Substitutions in a minibinder against a bacterial histidine kinase/HSP90-like ATPase domain

The target is a bacterial protein containing a histidine kinase/HSP90-like ATPase domain. The site is mostly helical, with some adjoining loops, and mixes nonpolar patches with charged side chains.

Target sequence: MEYAVIQKAFDWVVRASGEGFLQESEYCQTRDVFLGRLDHLRLAWERVPMKDAPLLIAVLGEIGNNAYDHNLGNWRDVPGAYFAIDQDKRLFVIADRGQGIKQTIARVKPDIQNDENALRAAFTETISGRSPEQRGNGLKFVKAAIEQNQWRLECYSGTAVIRFEGGETFLQAHQQAMQGTVTAIHL

Starting binder, 69 residues: MDEEIERIERKFFEIFDGLIDELLRELERAPKEERSEILKAYAEVYSILFALLMIRARAVARRARRRRR

All structures and outcomes here are computed, and none has been tested experimentally. Each round alters the incumbent, the best design so far, and is judged against it. The binder initially meets the target through both of its helices, mainly the second.

Round 1 makes L53M, and predicted affinity is about the same. Methionine, like the leucine in helix 2, only grazes target L35 and N65. The substitution is not kept.

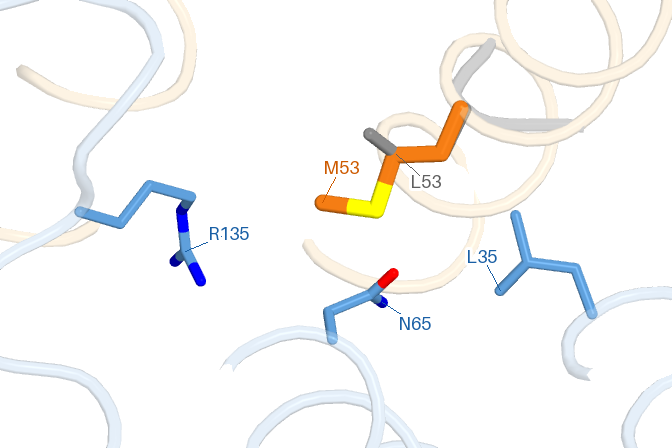
L53M near target L35, N65 and R135, with the old side chain gray, the new one orange and target residues blue. These views use one predicted model apiece and draw its polar contacts as dashes; the description keeps to bonds found in a majority of the models.

In round 2, Y46S is predicted to weaken binding. The helix 2 tyrosine lies against target A58, G61 and E62 and hydrogen-bonds to N65 and the G61 backbone. Serine hardly reaches A58, probably leaving this surface uncovered, so tyrosine stays.

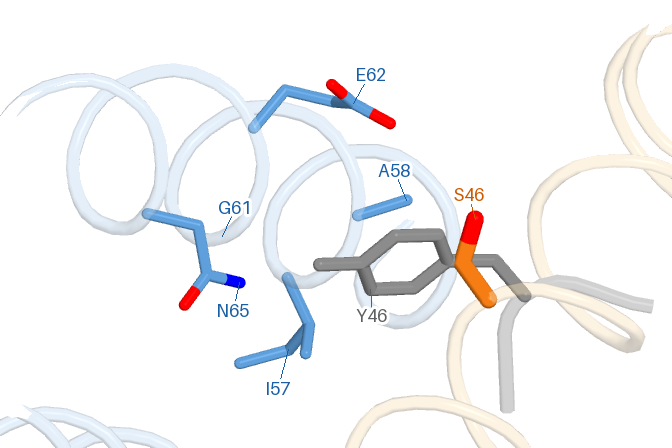
Y46S with target A58, G61, E62 and N65.

Round 3 combines D21M and Y46K, and computed binding goes down. In helix 1, methionine meets target N137, where aspartate had no steady contact. Lysine forms a salt bridge with target E62 but lacks the tyrosine's other contacts. Losing the ring is a plausible cause, although the discarded pair is not tested separately.

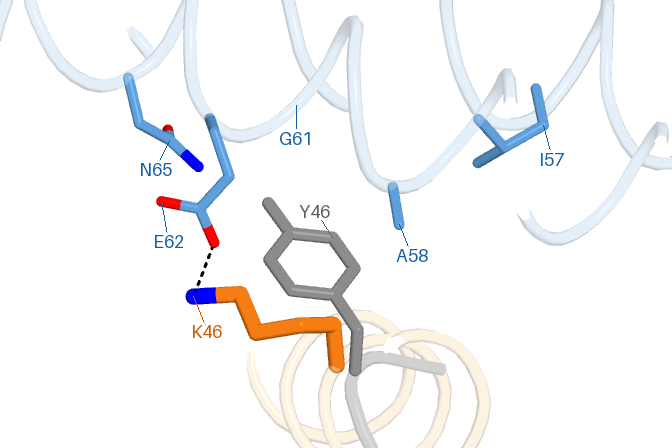
Y46K with target A58, G61, E62 and N65.

L39I, in round 4, leaves computed binding essentially level and is not adopted. This helix 2 residue keeps target A144, A145 and Q148 while trading F141 for L55, apparently an even exchange of nonpolar contacts.

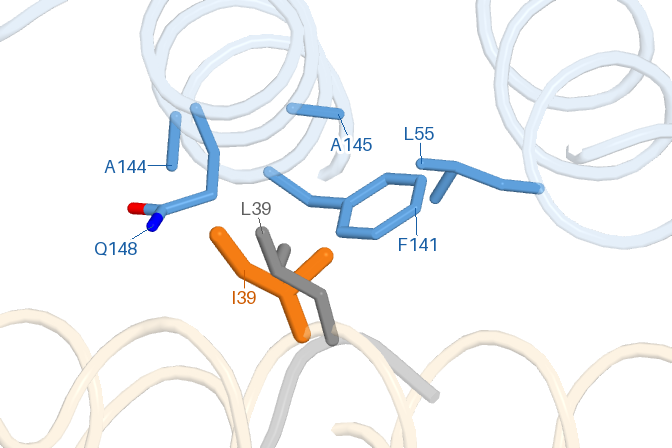
L39I with target L55, F141, A144, A145 and Q148.

With L27Q in round 5, predicted affinity is much lower. The helix 1 leucine rests on target A144, which glutamine only brushes. A polar amide is probably a poor partner for alanine's methyl group.

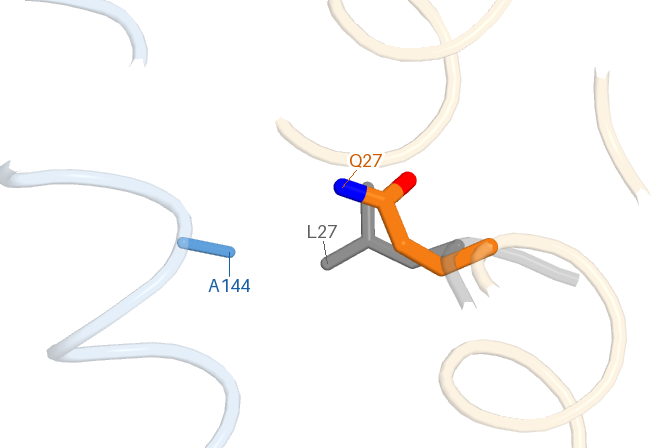
L27Q with target A144.

Round 6 tries L27W, which is predicted to impair binding severely. Tryptophan reaches target F141 as well as A144, but binder Y46 exchanges its hydrogen bonds to target G61 and N65 for one to E62. The bulky ring may disturb the wider fit. Leucine stays, seemingly suited in both size and nonpolar character.

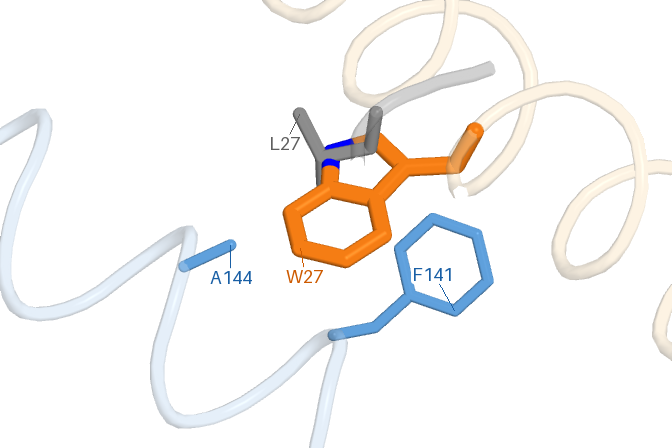
L27W with target F141 and A144.

K32L in round 7 makes no appreciable difference to predicted affinity. Either side chain at this helix 2 position merely skims target Q148, and lysine is retained.

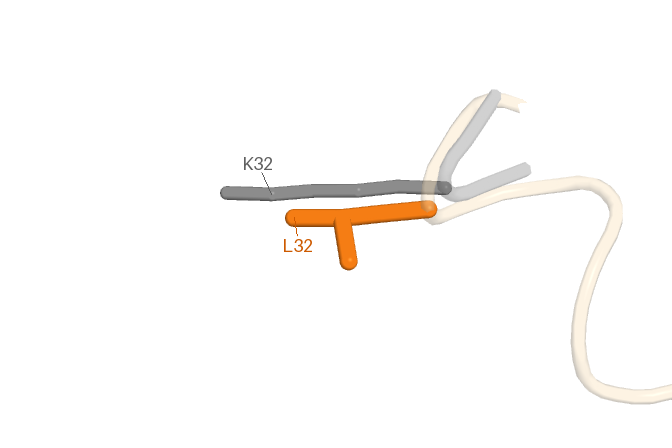
K32L, with no target residue near enough to draw.

In round 8, L49F leaves computed binding roughly unchanged. The helix 2 leucine has only marginal contact with target R135, and phenylalanine has no steady partner. The starting design remains the incumbent.

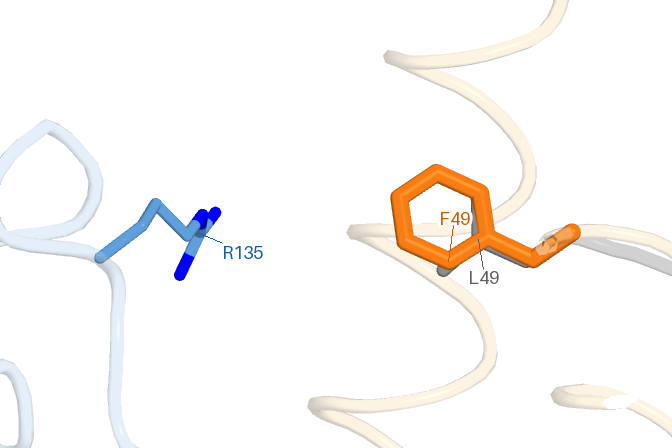
L49F with target R135.

Round 9 pairs A51G with A61Y, both in helix 2, and computed binding goes up. Glycine comes just within reach of target R42, while tyrosine loses alanine's faint contact with target D32. The binder shifts: its E9 now lies against target R31 and L35, forming a salt bridge with R31. Meanwhile binder L24, L27 and E28 lose their respective contacts with target F141, A144 and K140. The gain may come from this repositioning, but neither substitution can be credited alone. Both enter the incumbent.

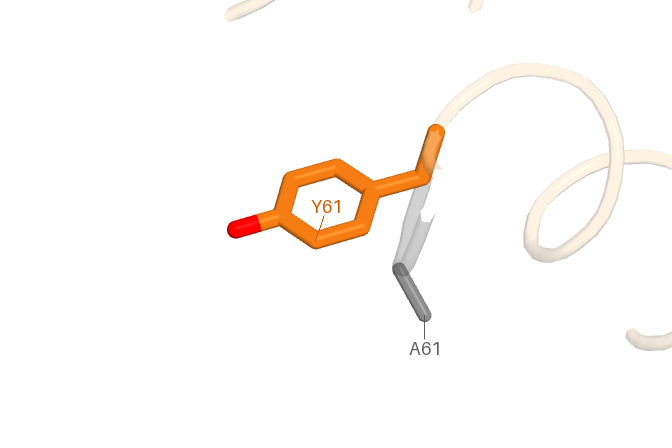
A61Y, with the old binder laid onto the new pose and no target residue near enough to draw.

L23Y, in round 10, is predicted to weaken binding. The helix 1 leucine sits against target F141, whereas tyrosine finds no steady contact, perhaps because its rigid ring cannot occupy the same space. Binder Y42 picks up F141, apparently without compensating, and leucine stays.

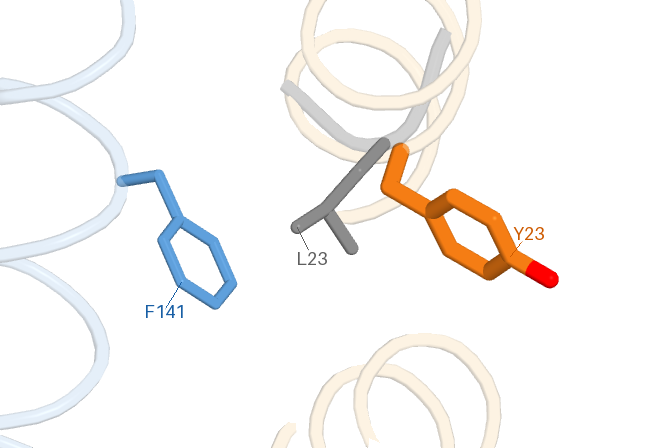
L23Y with target F141.

Round 11 makes L39Y, and computed binding goes down sharply. Leucine here touches target F141 and Q148. Tyrosine gives up F141, adds L55, A144 and A145, and hydrogen-bonds to the A144 backbone, while binder S36 loses target Q148. Since isoleucine was earlier tolerated without F141, excess bulk is the likelier problem. The substitution is dropped.

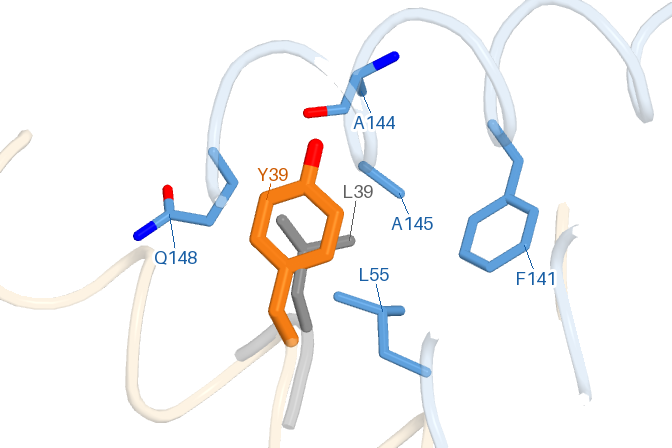
L39Y with target L55, F141, A144, A145 and Q148.

For L23K with F50S in round 12, predicted affinity is far lower. Lysine loses target F141. In helix 2, phenylalanine spans target L35, L38, D39, R42 and I57, while serine retains only a trace of contact with L35. The binder moves, and its E9 leaves target R31 and L35. Both substitutions remove nonpolar contact, so either could contribute, and neither is kept.

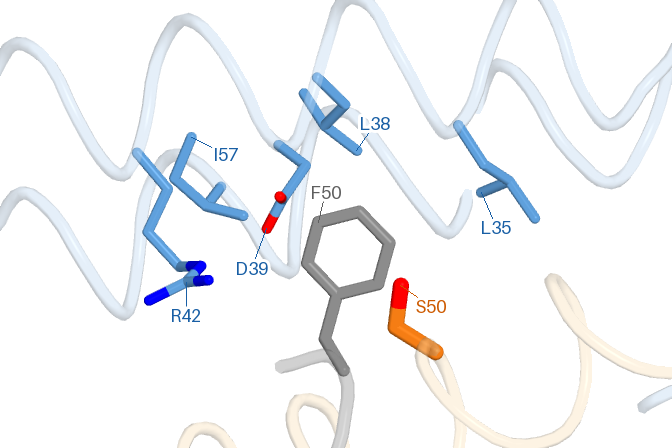
F50S with target L35, L38, D39, R42 and I57.

Round 13 joins M54L and R58E in helix 2, a pair predicted to impair binding greatly. Leucine preserves methionine's contacts with target L35 and D39, but glutamate loses arginine's salt bridge to D39. Reversing the charge near that aspartate is the more likely cause, though it is not isolated. The incumbent stands.

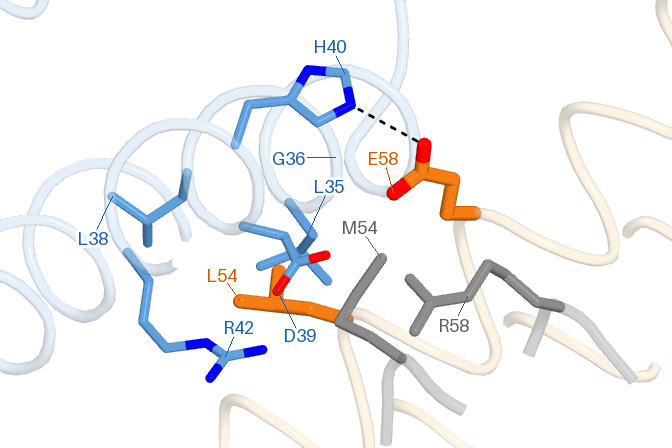
M54L and R58E with target L35, D39 and R42.

In round 14, R35Y with M54R lowers predicted affinity. Binder residue 35, in helix 2, is peripheral either way, skimming target Q148 and, as arginine, A144. The new R54 forms a salt bridge with target D39 but gives up methionine's contact with target L35. The binder shifts and again loses its E9 contacts. Uncovering target L35 may outweigh the new charge pair, and both substitutions are discarded.

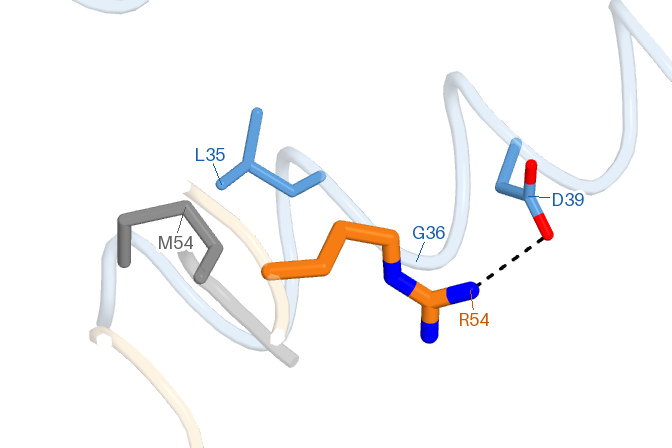
M54R with target L35, G36 and D39, the old binder laid onto the new pose.

Round 15 makes F13L, which is predicted to strengthen binding. In helix 1, leucine keeps target R31 and N65 but releases L35. Binder D17, Y42 and Y46 gain contacts with target R135, F141 and I57, respectively. The smaller side chain may let both helices settle more closely. This design becomes the incumbent.

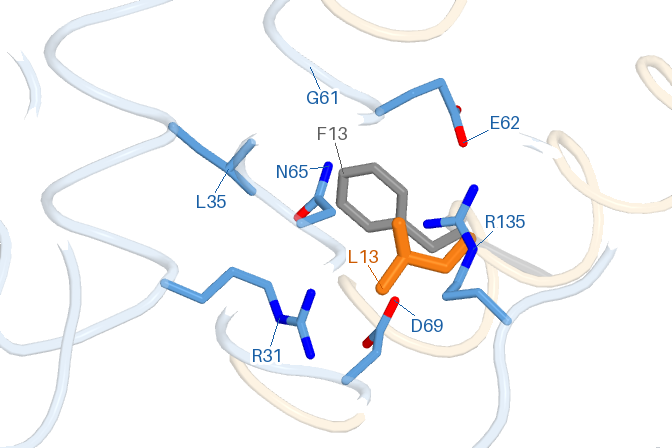
F13L with target R31, L35 and N65.

With L52R in round 16, computed binding goes down. Neither side chain at this helix 2 position has a steady target partner, so contacts do not explain the result. Leucine is retained.

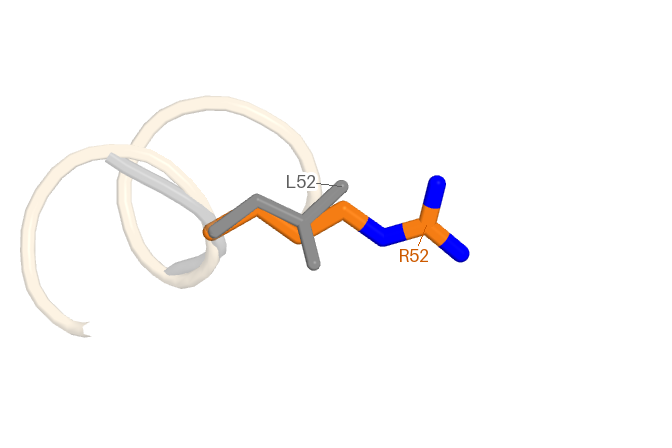
L52R, with no target residue near enough to draw.

The best design overall comes from round 15 and carries F13L, A51G and A61Y. Its interface is modelled with confidence, and its predicted affinity is higher than that of the start.

Final binder: MDEEIERIERKFLEIFDGLIDELLRELERAPKEERSEILKAYAEVYSILFGLLMIRARAVYRRARRRRR

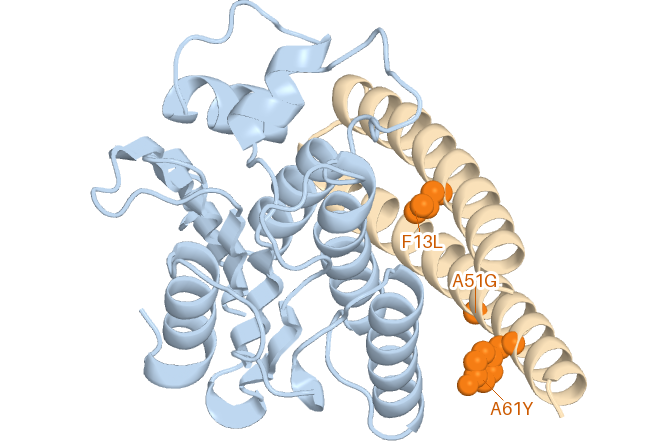
The final complex, with the target pale blue, the binder pale orange and side chains that differ from the start as orange spheres.

The predictions favor a nonpolar center flanked by complementary charges. On binder helix 2, F50 and M54 cover the patch around target L35, and Y46 lies on target I57 and A58. Tyrosine is preferred there to serine, although its initial hydrogen bonds are absent from the final model. Around target F141, medium aliphatic side chains suit binder positions 23 and 39, with Y42 alongside. Leucine is also favored at binder positions 13 and, at least in the starting pose, 27. Binder E9, D17 and R58 form salt bridges with target R31, R135 and D39, respectively, though none is tested alone. The predictions argue against larger aromatics at binder positions 23, 27 and 39, against polar replacements for the nonpolar contact residues, and probably against an acid facing target D39. They also favor keeping G51 and Y61 together and retaining L52, although all make little or no direct contact with the target.